The target is riboflavin biosynthesis protein RibD from Alphaproteobacteria.

Target sequence: MSELARVWSESETDFMARALTLARSGLGLTQPNPSVGCVLVKGGEIVGEGRTQAGGRPHAEAVALAMAGRAARGATAFVTLEPCAHTSLRGPACSDSLIAAGVRAVIISVLDPDVRTCGEGAARLRAAGIDVSVGLLADEGEAQIAGFAKRLRTGLPWVHIGVPTPQFDAVLIEGEADGLLAHLTGLGQAGVMRLCLPSGSPAALAAEALGLVDSCDPD

Starting minibinder: QRDDFDFEEFLEDIAEEVADKFGDAKYIVVKVFRPDDDDDDDDDIVTATVLVYTDDGLHEFEYEGYLYQ

Backbone model:
């Protein structure tokens, strides 16, 4: 069945919503890595779950698989972001870990925003005989990784004007218009994906004037 | 209990500390560390890494706040 035509059950939606809740709890903690959630389900029961740990490792899938142990065999994995297909200096590919654990199916909220690798994790899982579906709760999944995706595409953090919260990777509480773009570029290079500029601050006014703002609080 | 933490006041306190130590800064960036919910030793402490950009370069220090102030 194609990803666009899939009808999701209420239980599938609930399990992905739980994975997205786990991922949300990691926002502000995992830079430069996206916060990801993973829930492993077997027989209608959660057998393992996890999120990207502080600093970016271990990955959500590894945490969930460690919790499930042998119960991961034949489970369905709900993952907020496409598992990577390639081993890197950061460790083994998450798609390979899911294959080795013997999961039967993987349901993905959003694909990898990196155009070089988008769809490769899903393809690797399918080539191993795993049933893969994509797009469950994709709007929320995309919103959660928007800073990761922007930084990947542009090298810049997602710039939000509003009330600062700890779920941002950083808050710029003092700043000036002169050199702001270069400063934001430096923050992105240092791994900041989600940056808050407090409402009404000189930095926020400068970012608005320069057309650098991605989102703001309502009102 | 965490509802009592005023994050904006925490940031204002950091800005005052920076002004006292460094005078006028070009940029002040705060990276907030949130303890894991399972960390029972530090439930009352919020830690931030503060980056201060002045004409003579980048300065970095840790700042601690408490949930019940």
């Amino acid at each position: 069945m194609s990803e666009l035509a899939r009808v999701w059950s209420e239980s599938e939606t609930d399990f992905m919503a739980r994975a997205l809740t786990l991922a949300r709890s990691g926002l502000g903690l995992t830079q430069p890595n996206p916060s990801v959630g993973c829930v492993l389900v077997k027989g209608g029961e959660i057998v393992g779950e996890g999120r990207t740990q502080a600093g970016g490792r271990p990955h959500a899938e590894a945490v969930a698989l460690a919790m499930a142990g042998r119960a991961a065999r034949g489970a369905t994995a709900f993952v907020t972001l496409e598992p990577c297909a390639h081993t890197s200096l950061r460790g083994p590919a998450c798609s390979d870990s899911l294959i080795a654990a013997g999961v039967r199916a993987v349901i993905i909220s959003v694909l990898d925003p990196d155009v070089r690798t988008c769809g490769e994790g899903a393809a690797r899982l399918r080539a191993a005989g795993i049933d893969v579906s994509v797009g469950l709760l994709a709007d929320e999944g995309e919103a959660q990784i928007a800073g990761f995706a922007k930084r990947l595409r542009t090298g810049l953090p997602w710039v939000h004007i509003g009330v600062p919260t700890p779920q941002f990777d950083a808050v710029l509480i003092e700043g000036e218009a002169d050199g702001l773009l270069a400063h934001l570029t430096g923050l992105g290079q240092a791994g900041v994906m989600r940056l808050c500029l407090p409402s009404g601050s000189p930095a926020a006014l400068a970012a608005e004037a320069l057309g650098l703002v991605d989102s703001c609080d309502p009102d | 209990q965490r509802d009592d933490f005023d994050f904006e006041e925490f940031l204002e306190d950091i800005a005052e500390e920076v002004a006292d130590k460094f005078g006028d800064a070009k940029y002040i960036v705060v990276k907030v560390f949130r303890p894991d919910d399972d960390d029972d030793d530090d439930d009352d402490i919020v830690t931030a890494t503060v980056l201060v950009y002045t004409d003579d370069g980048l300065h970095e220090f840790e700042y601690e706040g408490y949930l019940y102030q």

Every structure and binding outcome described here comes from computation, not experiment.

The first candidate, E8→P/K21→R/Y27→F/R34→Q, scores far below the starting design, which remains the current lead. It cannot be placed reliably on the target, so there are no new contacts to compare. One suspect is the proline in the binder's first helix, since proline lacks the backbone NH that helical hydrogen bonding needs.

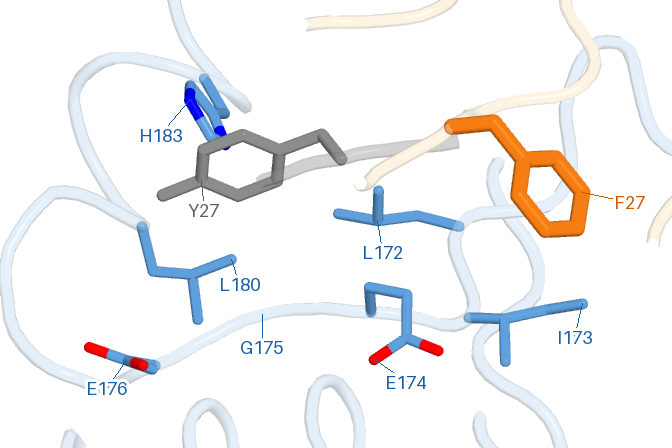
Y27→F, with the old side chain in gray, the new one in orange, and target residues including L172, E176, L180 and H183 in blue. These views use one predicted model apiece and draw its polar contacts as dashes; the text goes by what most predictions agree on, which may be fewer bonds.

V30→F is predicted to bind far worse. Binder V30, in the first strand, pairs its backbone with target V171 and rests against target I173. The phenylalanine version has no dependable bound arrangement, perhaps because the ring is too bulky to let the strands pair.

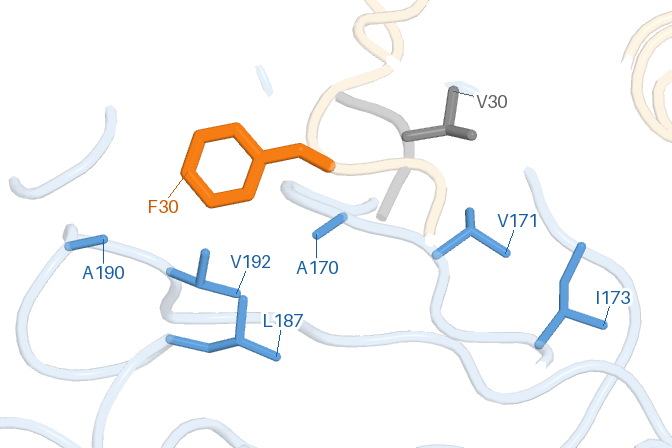
V30→F among target residues A170, V171, I173 and L187.

V32→R is expected to be a stronger binder and becomes the current lead. The valine only grazes target G28 and P166, whereas the arginine forms a backbone hydrogen bond with target D169. Binder L11, K31 and F33 gain contacts with target V171, A170 and P166, respectively, while binder R34 leaves target P166. The benefit may come from how the loop sits more than from its new charge.

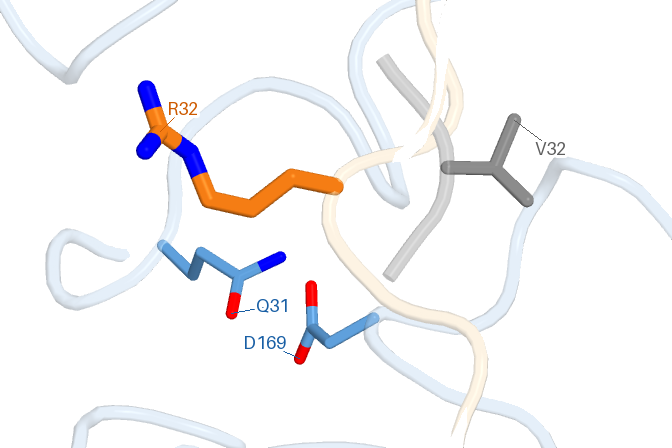
V32→R near target Q31 and D169, with the old binder overlaid on the new pose.

R2→W/L11→A/Y27→F is predicted to bind more tightly and takes over as the current lead. The tryptophan lies against target P166, a favorable kind of ring pairing, where the arginine had no stable partner. Binder A11 keeps target I173 but loses target P164 and V171, while binder F7 and I14 also reach that isoleucine. Binder F27 gives up the tyrosine's hydrogen bonds to the target backbone but still sits against target L172, G175, L180 and H183. Binder K31 also gains a hydrogen bond to target Q31. No single substitution can take the credit.

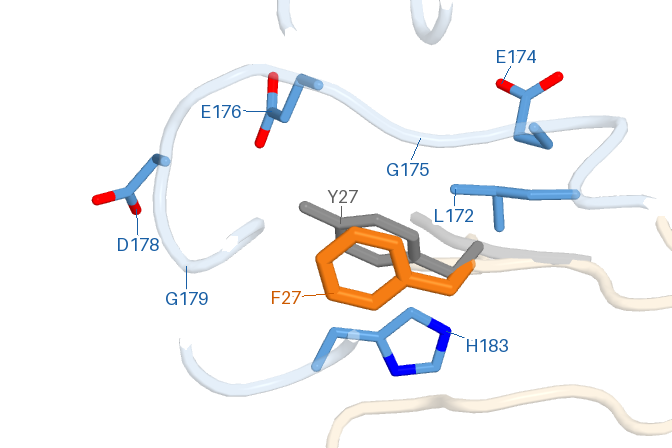
Y27→F beside target L172, G175, E176 and H183.

A11→L/I28→V/V29→T/D55→K scores about level with the current lead and is set aside. Binder L11 recovers target P164 and V171, and binder T29 adds a hydrogen bond to target H183 while still touching target L187. Binder V28 keeps the old contacts, and position 55 has no stable ones. Losses elsewhere, including binder F7 and I14 leaving target I173, may offset the gains.

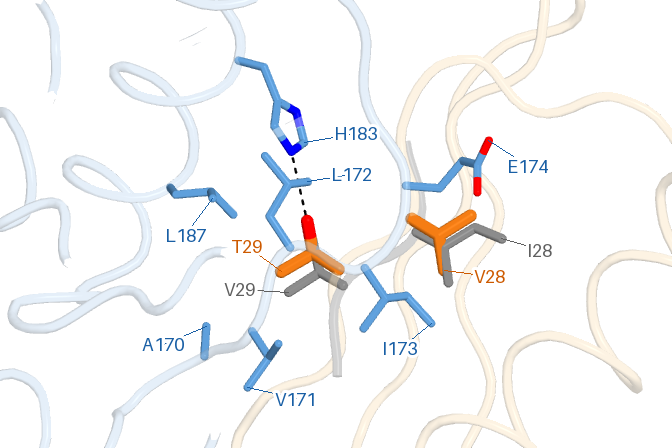
I28→V/V29→T with target A170 through E174, H183 and L187.

I28→V alone leaves predicted binding essentially unchanged and is not kept. Either residue touches target I173 and E174 and hydrogen-bonds to them through the backbone, so isoleucine's extra carbon seems dispensable.

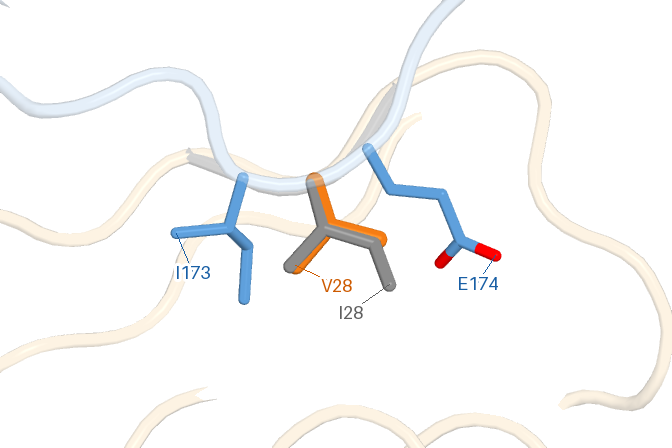
I28→V next to target I173 and E174.

F27→T/V29→I/V30→I is expected to be a much weaker binder. The threonine hydrogen-bonds to target H183 but does not reach target G175 and L180 as the ring did. Both isoleucines preserve the valines' contacts, and binder I29 adds target L172. Losing the ring is a plausible cause, though crowding along the strand could contribute.

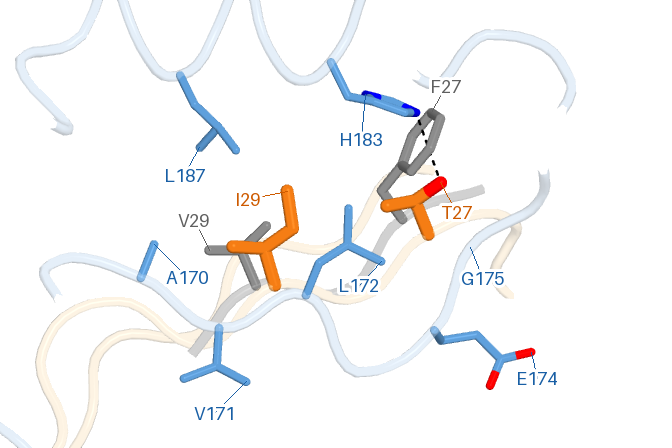
F27→T/V29→I facing target L172, G175, H183 and L187.

I28→V/R34→E/E62→T scores below the current lead. The valine is neutral alone, which points toward the other substitutions. Binder position 34 loses a faint contact with target L29, position 62 has no stable partner either way, and binder K31 lets go of target Q31 and A170. The charge reversal at 34 may unsettle this end of the interface.

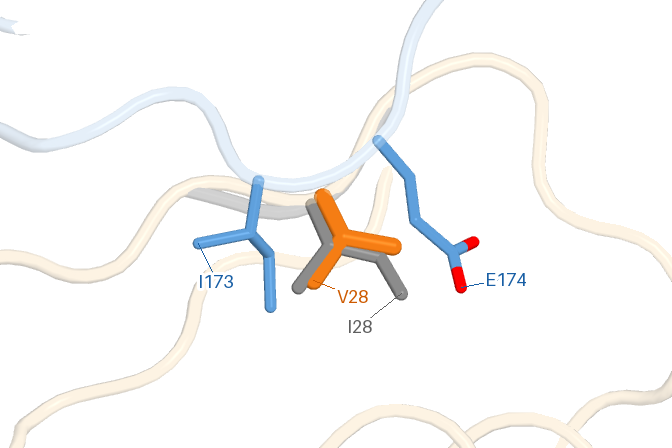
I28→V alongside target I173 and E174.

With A11→L/I28→V/Y53→W, predicted binding holds steady, and the current lead stays. Binder L11 again reaches target P164 and V171, binder V28 changes little, and binder W53 leans on target H183 as the tyrosine did. Binder F5 and F7 gain target P166, but packing on target L172 and I173 thins, suggesting an even trade.

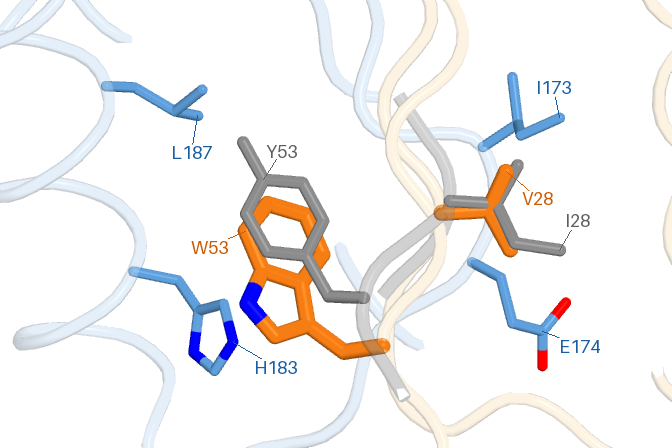
I28→V/Y53→W with target I173, E174, H183 and L187.

R32→D is predicted to bind about as well and is not carried forward. Both residues merely brush target G28 and D169, and the aspartate also skims target Q31. Binder V29 loses target L187, and binder K31 loses its hydrogen bond. A positive charge at binder position 32 appears unnecessary.

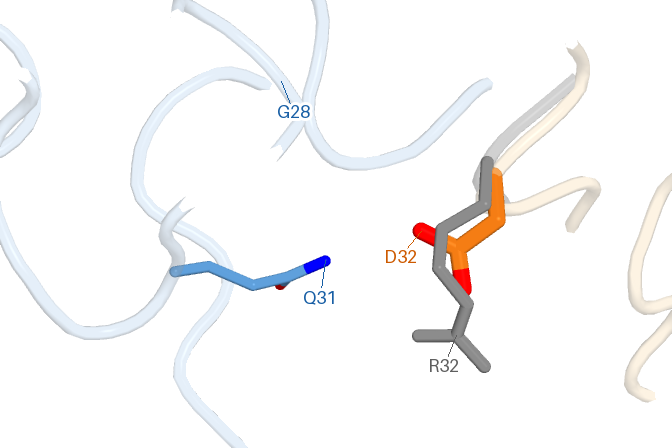
R32→D near target G28 and Q31.

Y53→W alone scores on a par with the current lead, which is retained. Either ring covers target H183, so the larger one seems to add little here. Binder V29 picks up target L172, while the bond from binder K31 to target Q31 disappears.

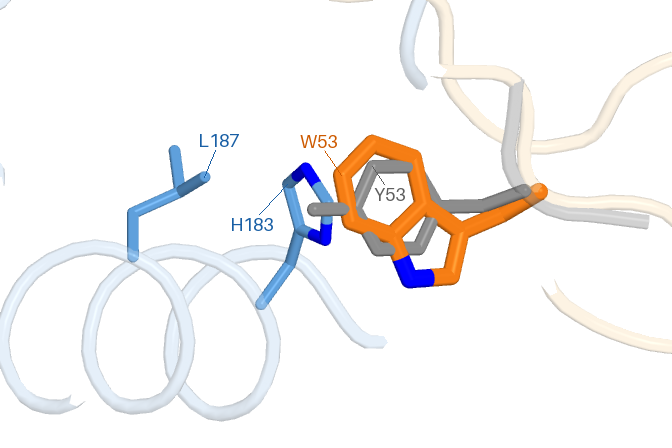
Y53→W beside target H183 and L187.

V29→Y/V30→I/F33→Y/R34→Q is predicted to bind far more weakly. Binder Y29 adds target L172 and H183, while positions 30 and 34 keep their contacts. Binder Y33 hydrogen-bonds to the backbone of target T165 but loses the phenylalanine's packing on target P164 and V171, and binder K31 loses target Q31 and A170. The lost nonpolar packing or the added bulk on the strand may outweigh the new contacts.

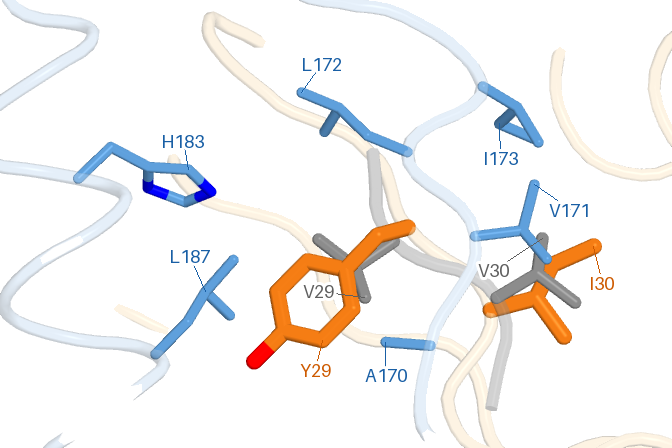
V29→Y/V30→I opposite target V171, L172, I173, H183 and L187.

K21→R makes no appreciable difference to predicted binding and is dropped. Neither side chain at this helix position engages the target. Binder K31 again loses its hydrogen bond to target Q31 without evident cost, suggesting that this bond matters little.

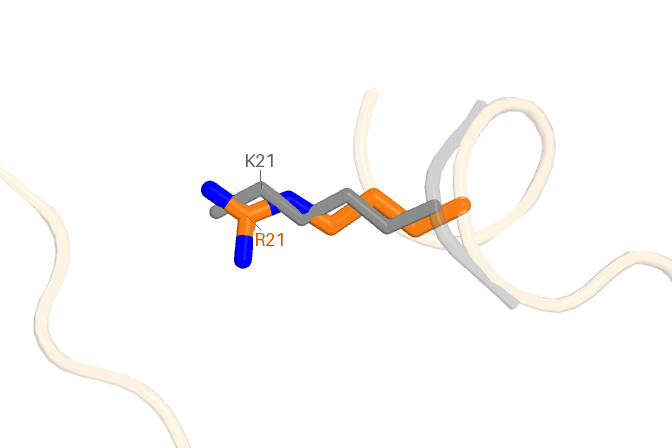
K21→R, with no target residue close enough to draw.

F27→A/K31→Y/Y53→H scores far below the current lead. The alanine keeps only target H183, abandoning target L172, G175 and L180. Binder Y31 exchanges target Q31 and A170 for target V192, binder H53 stays on target H183, and binder R32 regains a backbone bond to target D169. As with threonine, a small residue at binder position 27 accompanies a steep fall, although neither candidate isolates it.

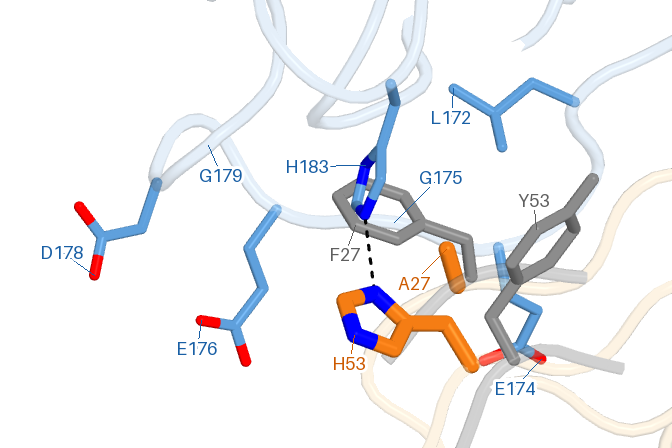
F27→A/Y53→H near target L172, G175, E176 and H183.

E64→S is expected to bind much like the current lead and is not adopted. This position in the binder's fourth strand has no lasting target contact before or after.

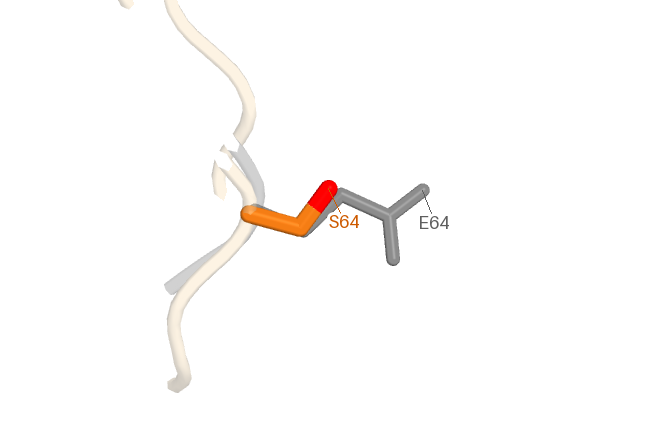
E64→S, with no target residue near enough to show.

A11→L/R32→D/D36→H/Y53→W is predicted to bind better and becomes the current lead. Binder L11 extends from target I173 to target P164 and V171. Where the arginine made only glancing contact, binder D32 hydrogen-bonds to target Q31 and pairs its backbone with target D169. Binder W53 adds a hydrogen bond to its packing on target H183, while position 36 still has no stable contact. R32→D and Y53→W are each neutral alone, and A11→L appears in neutral combinations, so they may reinforce one another. An indirect effect of D36→H is also possible.

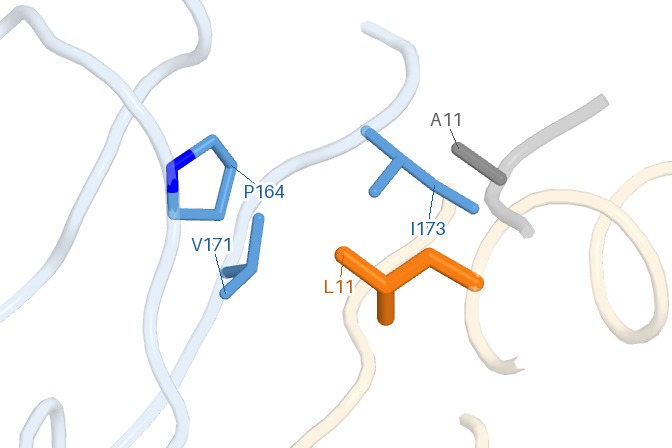
A11→L with target P164, V171 and I173.

This candidate is the best overall and is predicted to bind far more tightly than the starting design. It carries R2→W/Y27→F/V32→D/D36→H/Y53→W, with binder position 11 back at its original leucine.

Final sequence: QWDDFDFEEFLEDIAEEVADKFGDAKFIVVKDFRPHDDDDDDDDIVTATVLVWTDDGLHEFEYEGYLYQ

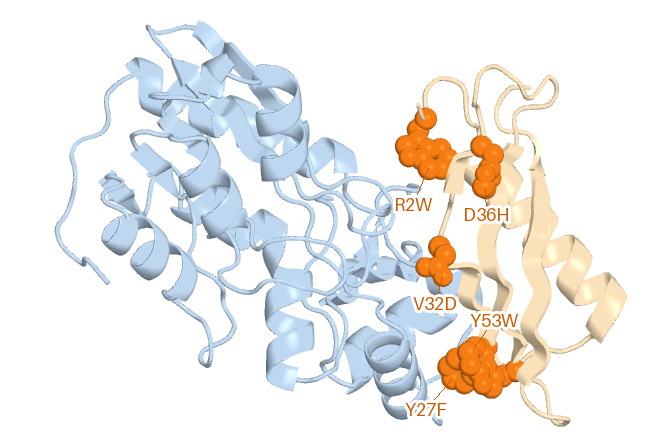
The whole final complex, with the target in pale blue, the binder in pale orange, and side chains that differ from the start as orange spheres.

The predictions favor a binder that pairs its backbone with the target stretch from D169 to E174, using binder positions 28, 30 and 32. Compact branched side chains suit the binder's strand: isoleucine or valine at 28, valine or perhaps threonine at 29, and valine at 30. Binder position 32 accepts either charge, with aspartate reaching target Q31 in the best combination.

Around that pairing, they favor nonpolar cover. Binder F27 and a tyrosine or tryptophan at 53 meet target H183, with the phenylalanine also covering target L180. Binder W2, F7 and F33 gather around target P166, and binder L11 spans target P164, V171 and I173, though alanine is tolerated there.

The clearest thing to avoid is phenylalanine at binder position 30. Evidence from combined substitutions also argues against shrinking binder F27, adding bulk at 29 and 30, and placing tyrosine at 31 or 33, glutamate at 34, or proline in the first helix.